Engineer: A phenylalanine at the end of a helix sits amid the binding site on our target, a metal-dependent transcriptional regulator from Methanomicrobiales.

The target sequence is MEEFDGSELPARRAEFLGIIAGMGGEGTTGAIAREAGVTPSTATKTLSVLADGGYIEQIPYRGVRLTPMGERYARFLVRRHRVLSLALSRFGLSPEEACREAKNLESHVSRELVDRICASLGHPMQSVCGPIEHDCLCCPLRS

The starting minibinder, 81 residues long, is SDEDEDDDEEDDDDDSPAGPTRKLRRRVKRFARNMRRRIAQVESPKKRRRFRRQLRLFLRIAYARVRRNEAEDAAAAAAAQ

Modelled complex:
């Protein structure tokens, strides 16, 4: 799987991957539920679906861990968040406002639009919230 | 590629409190124009319509910020009276 569009997972499931990535790539169901603001029962159901999709794996008695595909998707999501946040910050939003609004946009825009926004910004390497990691597919309109 | 940054308004002689907001509005307009140009080059009509819709979502946020700044500038001007 070399290319993601951003539509592979609904926003709630994508949020869980982001939370696990923020915990260093693994976490317990309880910790993930607390961070996500959901019940342990809801977290278990969501994690089961992610495991069925190959984004995480269950670790007996320890919780869950991102698979290599899960790690790649989490990095892809971070990239799009940072591109959108930077664009919004250049239009007058504070870093906090830009991050909040980028989060609201992420589930509604395709990778192709994000890539075109990135090109319009000059393929920046830094955002208001951290570095932007580009991959070989992040700018398909460049040679 | 784009020549939208250097030919605008930098020396408009507008030192008013609203000058930065007008420059911001121009920046958003220039970005929107550039994005519409890039989207127009997409061969698929279905993809073009989708990208335009998504761009409008992004621009709604950017212009909402501009409008808030304009309102703040107006409130500040009124308070200074």
């Amino acid at each position: 799987m070399e290319e993601f569009d951003g539509s592979e997972l609904p926003a709630r499931r994508a949020e869980f991957l982001g939370i696990i990535a923020g915990m260093g790539g693994e976490g317990t169901t309880g910790a993930i539920a607390r961070e996500a603001g959901v019940t342990p029962s809801t977290a278990t159901k969501t994690l089961s679906v992610l495991a069925d999709g190959g984004y995480i794996e269950q670790i007996p008695y320890r919780g869950v861990r991102l698979t290599p595909m899960g790690e790649r998707y989490a990095r892809f999501l971070v990239r799009r968040h940072r591109v959108l946040s930077l664009a919004l910050s250049r239009f007058g939003l504070s870093p906090e406002e830009a991050c909040r609004e980028a989060k609201n946009l992420e589930s509604h825009v395709s990778r192709e639009l994000v890539d075109r926004i990135c090109a319009s910004l000059g393929h920046p390497m830094q955002s208001v919230c951290g570095p932007i990691e580009h991959d070989c597919l992040c700018c398909p309109l460049r040679s | 590629s784009d020549e939208d940054e250097d030919d605008d308004e930098e020396d408009d002689d507008d030192d008013s409190p609203a000058g930065p907001t007008r420059k911001l509005r121009r920046r958003v307009k220039r970005f929107a124009r550039n994005m519409r140009r890039r989207i127009a080059q997409v061969e698929s009509p279905k993809k073009r319509r989708r990208f335009r819709r998504q761009l409008r979502l992004f621009l709604r946020i950017a212009y909402a910020r501009v409008r808030r700044n304009e309102a703040e500038d107006a409130a500040a001007a009124a308070a200074a009276q």

How do they meet?

Analyst: Every structure and outcome here is computed rather than measured, with each design judged at its predicted interface. Target F91 is surrounded by the binder's L24, R27, V28 and F31 from helix 1, and F58 and A62 from helix 2. Nearby, target L88, L105 and I117 extend the hydrophobic surface, while target E97 and E112 form salt bridges with binder R65 and K47.

Engineer: All mutations are in the binder. After F to W at position 31, does it bind more or less avidly?

Analyst: More avidly, the prediction suggests. Tryptophan keeps phenylalanine's contacts with target F91, I117 and S120 and adds a hydrogen bond to S120, which may explain the gain. This becomes the working design.

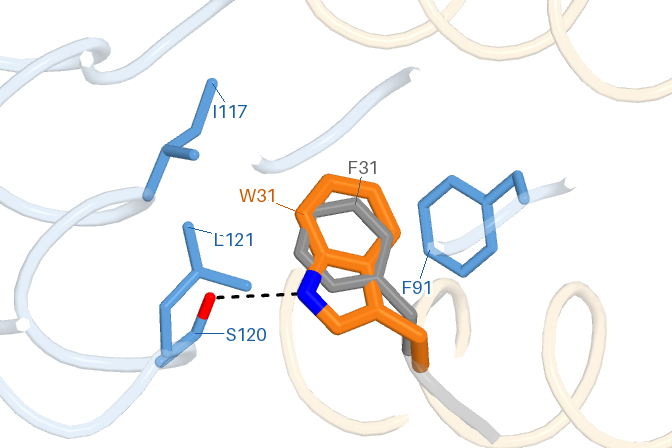
F to W at position 31, with the old side chain gray, the new one orange, and target F91, I117, S120 and L121 blue. Dashes in these pictures mark polar contacts in a single prediction; the text follows the consensus of the predictions, so the two can differ.

Engineer: How is affinity affected by W to F at position 31 with I to V at position 61?

Analyst: Predicted affinity decreases. The hydrogen bond to target S120 disappears, although binder M35 gains contact with target L113. Valine, on helix 2, still meets target L88, E101 and L105, but with less bulk. Either mutation could be responsible.

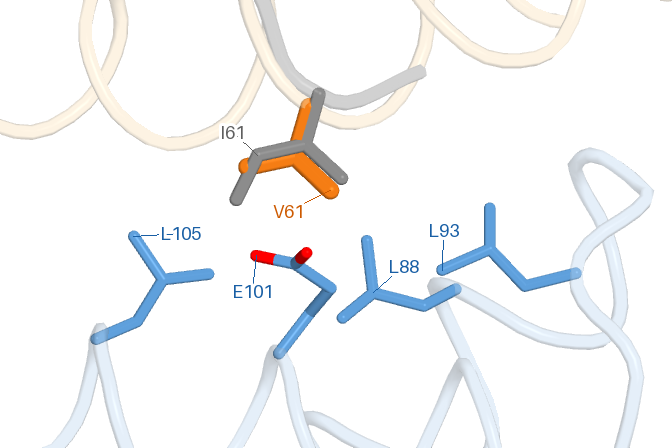
I to V at position 61, beside target L88, L93, E101 and L105.

Engineer: Would it bind better or worse with I to V at position 61 and R to K at position 65?

Analyst: Worse, by prediction. Both residues keep their partners, including the salt bridge to target E97, so the contacts don't explain the decline.

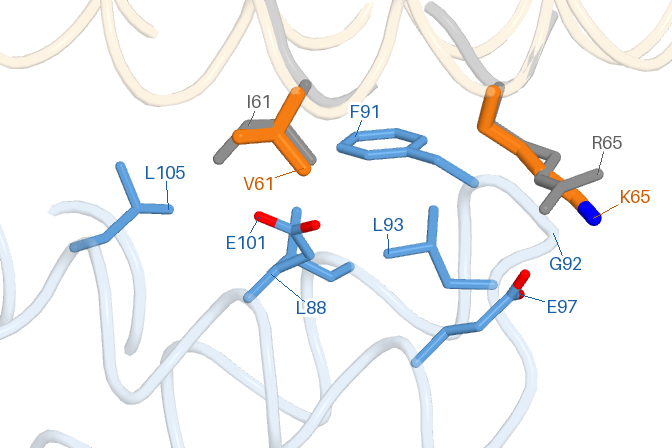
I to V at position 61 and R to K at position 65, near target L88, E97, E101 and L105.

Engineer: Are R to L at position 38 and L to F at position 57 tolerated?

Analyst: No, modelled affinity drops. On helix 1, leucine loses arginine's contact with target S120. On helix 2, phenylalanine rests against target H108, which binder L57 only grazes, but that brings no net benefit.

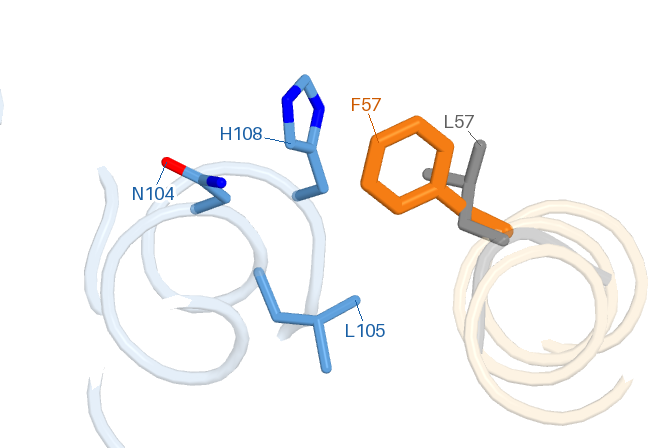
L to F at position 57, beside target N104, L105 and H108.

Engineer: After W to V at position 31 and I to W at position 39, is binding more or less avid?

Analyst: Far less avid in the prediction, which yields no reliable complex. Valine may be too small to span target F91, I117 and S120, or tryptophan too bulky where I39 just brushes target L113.

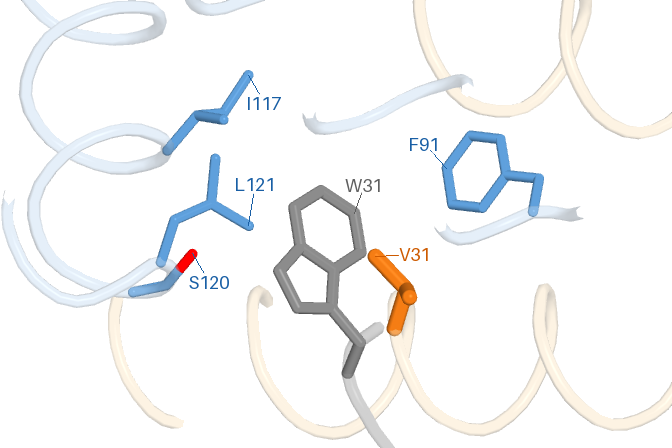
W to V at position 31, with target F91, I117, S120 and L121.

Engineer: Evaluate L to N at position 24 with L to V at position 55.

Analyst: Computed affinity falls sharply, and the binder's placement becomes uncertain. L24 covers target F91 and G92, whereas L55 hardly reaches target L113. Polar asparagine beside an aromatic ring is a plausible cause, though this trial doesn't isolate it.

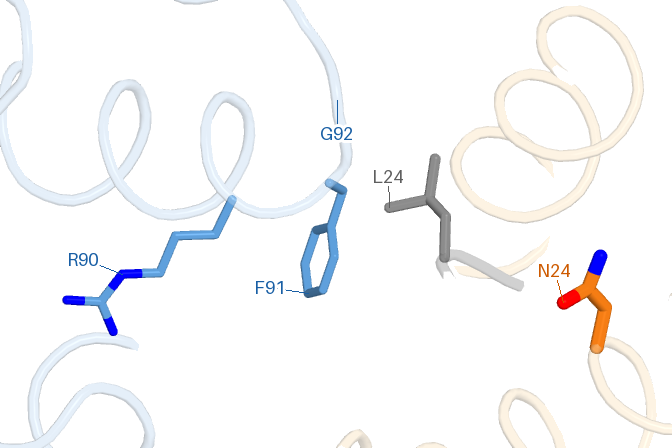
L to N at position 24, laid onto the earlier pose beside target R90, F91 and G92.

Engineer: Better or worse after R to M at position 38 and F to Y at position 58?

Analyst: Much worse, as modelled, with no dependable pose. F58 nestles among target A87, L88, F91 and L105, where tyrosine's hydroxyl might be buried without a partner. Replacing R38 beside target S120 could also contribute.

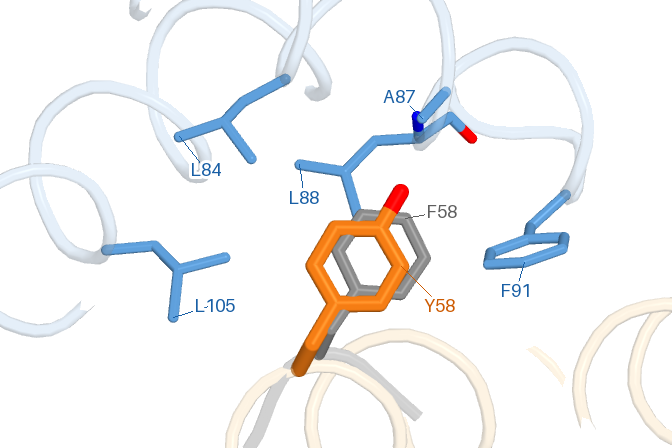
F to Y at position 58, among target L84, A87, L88, F91 and L105.

Engineer: Does the binder tolerate L to Y at position 24 with Q to Y at position 54?

Analyst: No, the predicted loss is large, and no clear binding mode emerges. Q54 hydrogen-bonds to both the backbone and the side chain of target S110, an arrangement tyrosine probably cannot copy. The other tyrosine might crowd target F91.

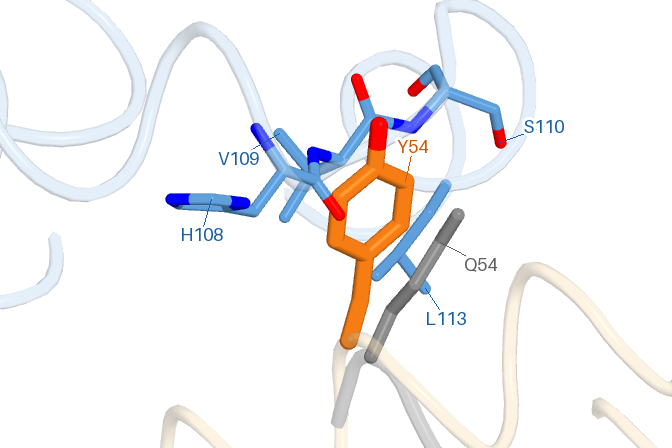
Q to Y at position 54, laid onto the earlier pose beside target H108, V109, S110 and L113.

Engineer: Is binding tighter or looser after R to L at position 27 and F to L at position 51?

Analyst: Far looser, the prediction suggests, with no trustworthy placement. Leucine's side chain cannot reproduce R27's hydrogen bond to the backbone of target R90. F51 lies against target E112, and this trial cannot separate the two effects.

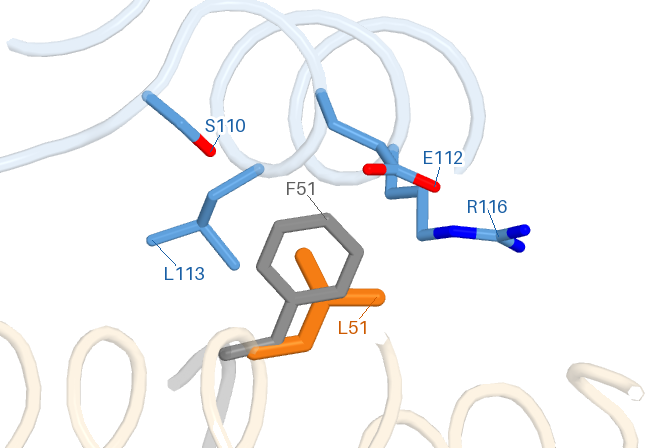
F to L at position 51, near target S110, E112, L113 and R116.

Engineer: What does D to E at position 4 do to affinity?

Analyst: Nothing discernible in the prediction. Neither acidic residue makes lasting contact with the target from this loop, and the working design keeps D4.

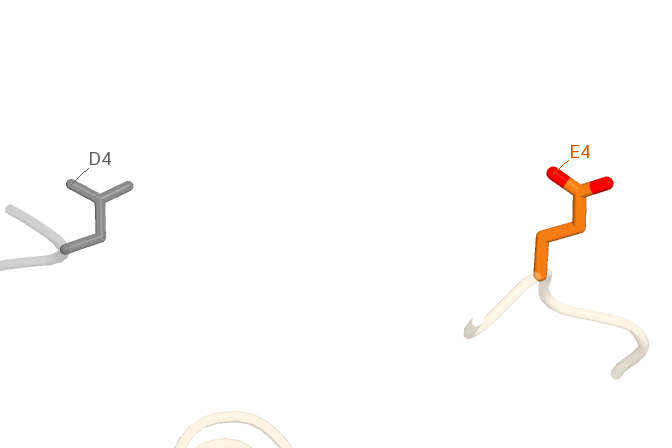
D to E at position 4, with the old binder laid onto the new pose and no target residue close enough to draw.

Engineer: Would the binder bind better or worse after L to V at position 24?

Analyst: Far worse, by prediction, leaving the complex unresolved. This mutation comes alone, so position 24 itself matters. Leucine's shape probably fits against target F91 and G92 in a way that shorter, beta-branched valine cannot, although both are hydrophobic.

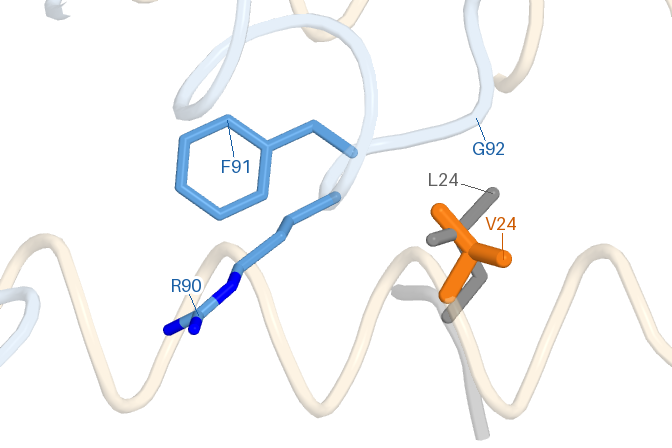
L to V at position 24, beside target R90, F91 and G92.

Engineer: Are D to P at position 15 and R to S at position 38 tolerated?

Analyst: Yes, and predicted affinity even improves. Position 38 trades contact with target S120 for backbone and side-chain hydrogen bonds with target R116. That is the likelier cause, since loop position 15 has no stable target contact either way, but proline may contribute. Both join W31 in the working design.

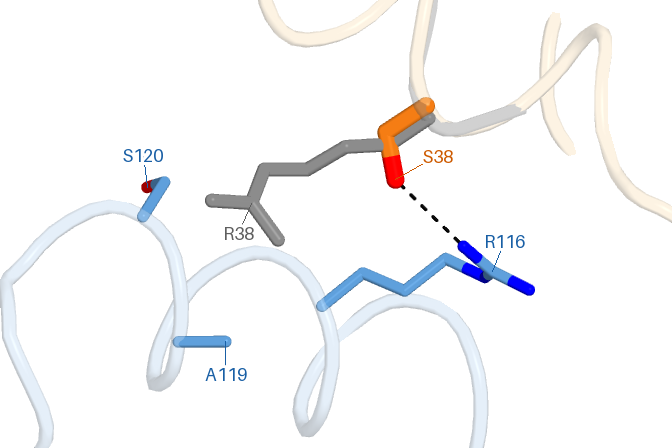
R to S at position 38, near target R116, A119 and S120.

Engineer: After W to F at position 31 alone, does this design bind more or less avidly?

Analyst: Apparently neither; modelled binding looks unchanged. Phenylalanine touches target F91, I117 and S120 without the hydrogen bond, so that bond seems less important in this background. W31 stays.

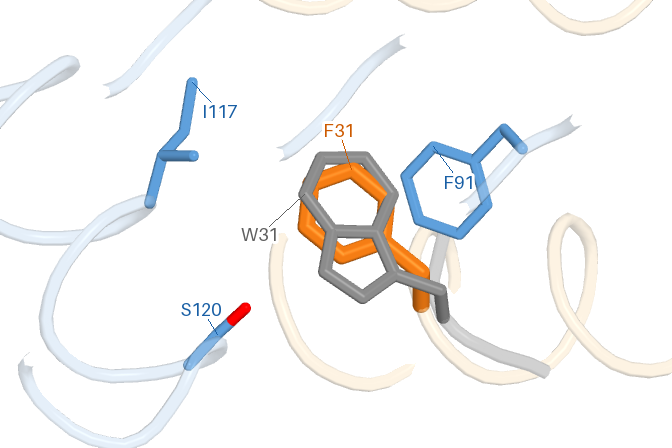
W to F at position 31, beside target F91, I117 and S120.

Engineer: Evaluate Q to M at position 54 with R to L at position 65.

Analyst: Expected affinity decreases steeply, and no convincing pose remains. These nonpolar side chains cannot make the hydrogen bonds to target S110 or the salt bridge to target E97. Either loss could matter.

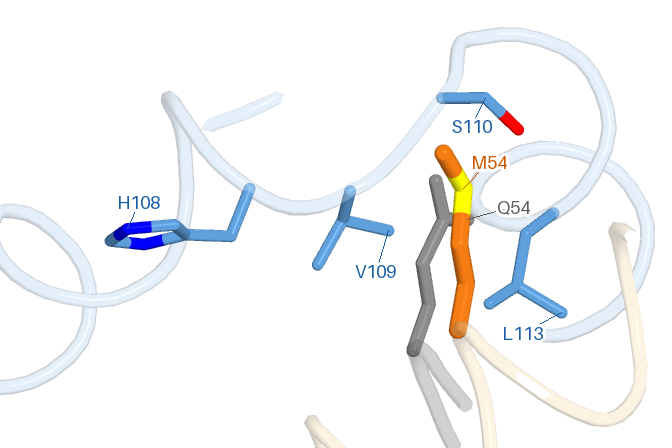
Q to M at position 54, near target H108, V109, S110 and L113.

Engineer: Would it bind better or worse with R to K at position 27 and S to F at position 38?

Analyst: Neither; predicted binding is similar, so the mutations are not kept. Lysine preserves the hydrogen bond to target R90's backbone and the contact with F91. Phenylalanine leans on target R116, perhaps offsetting serine's lost hydrogen bonds, while binder M35 loses touch with target I117.

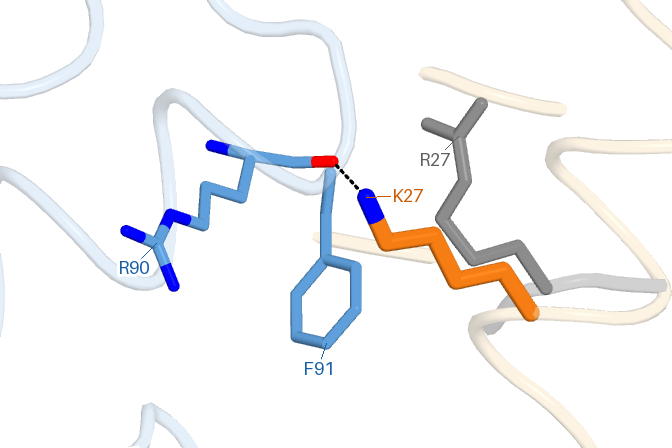
R to K at position 27, beside target R90 and F91.

Engineer: Is affinity preserved with L to K at position 24 and K to Q at position 47?

Analyst: No, computed affinity declines. K24 reaches target G92 but no longer F91, and glutamine gives up the salt bridge to target E112. Both losses plausibly count.

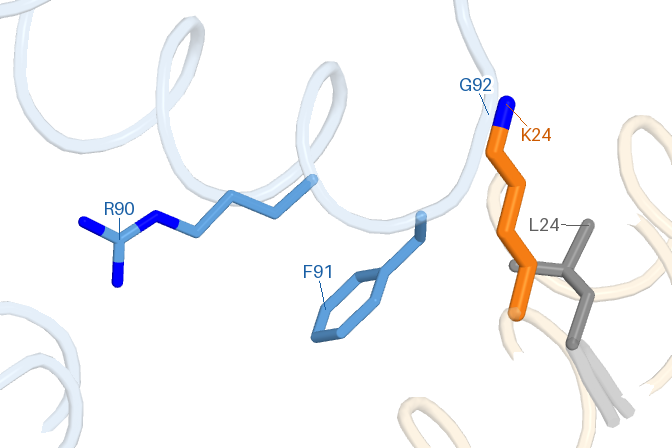
L to K at position 24, near target R90, F91 and G92.

Engineer: After F to L at position 51 and R to Y at position 65, is binding more or less avid?

Analyst: More avid, as modelled, and both enter the working design. Leucine keeps target E112 and exchanges S110 for hydrophobic L113. Tyrosine forfeits the salt bridge but lies along target L93, E97 and E101, hydrogen-bonding to E101. Binder F58 also reaches target I117. Neither mutation earns sole credit, though L51's presence here suggests that losing R27 is the problem in their earlier pairing.

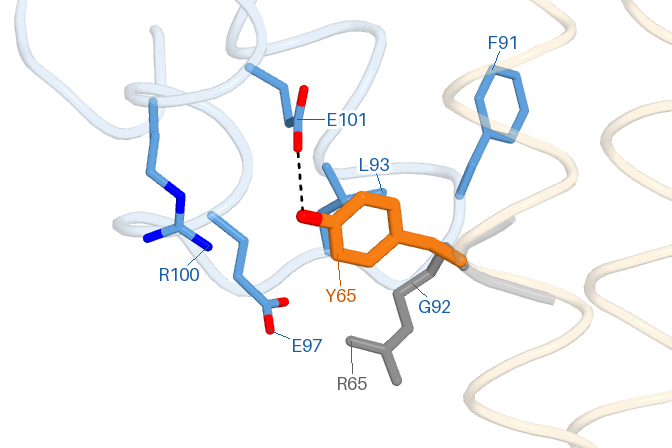
R to Y at position 65, with target L93, E97, R100 and E101.

Engineer: What is the effect of L to I at position 57?

Analyst: No discernible change in predicted affinity. Isoleucine makes firmer contact with target H108, while binder I61 loses target L88, possibly an even trade. L57 stays.

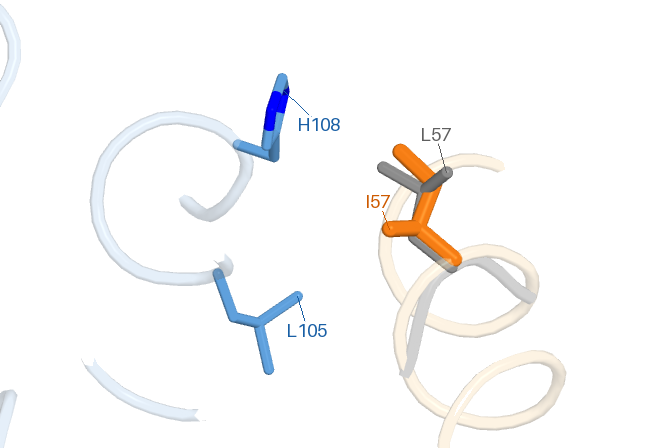
L to I at position 57, beside target L105 and H108.

Engineer: Which design is best overall?

Analyst: The one carrying P15, W31, S38, L51 and Y65, predicted to bind far better than the start, with a confidently modelled interface. In it, binder R68 forms a salt bridge with target E97, and binder N69 hydrogen-bonds to the backbone of target G92.

Its sequence is SDEDEDDDEEDDDDPSPAGPTRKLRRRVKRWARNMRRSIAQVESPKKRRRLRRQLRLFLRIAYAYVRRNEAEDAAAAAAAQ

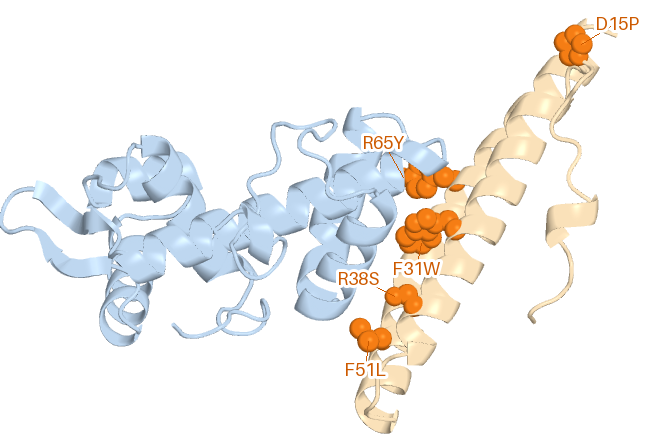
The final complex, with the target pale blue, the binder pale orange and side chains that differ from the start as orange spheres.

Engineer: So what does this target want from a binder?

Analyst: The predictions favor a hydrophobic collar around target F91, with binder leucine at 24, tryptophan or phenylalanine at 31 and phenylalanine at 58, and isoleucine at 61 alongside. Around that core they favor hydrogen bonding: arginine or lysine at 27 for target R90's backbone, glutamine at 54 for target S110, and tyrosine at 65 for target E101, accompanied by leucine at 51. Serine at 38 suits target R116, though phenylalanine also appears acceptable.

The clearest thing to avoid is shortening binder L24 to valine. On the weaker evidence of paired mutations, the predictions also disfavor asparagine, tyrosine or lysine at 24, valine at 31 or 61, a hydroxyl on F58, leucine at 27, and replacing Q54.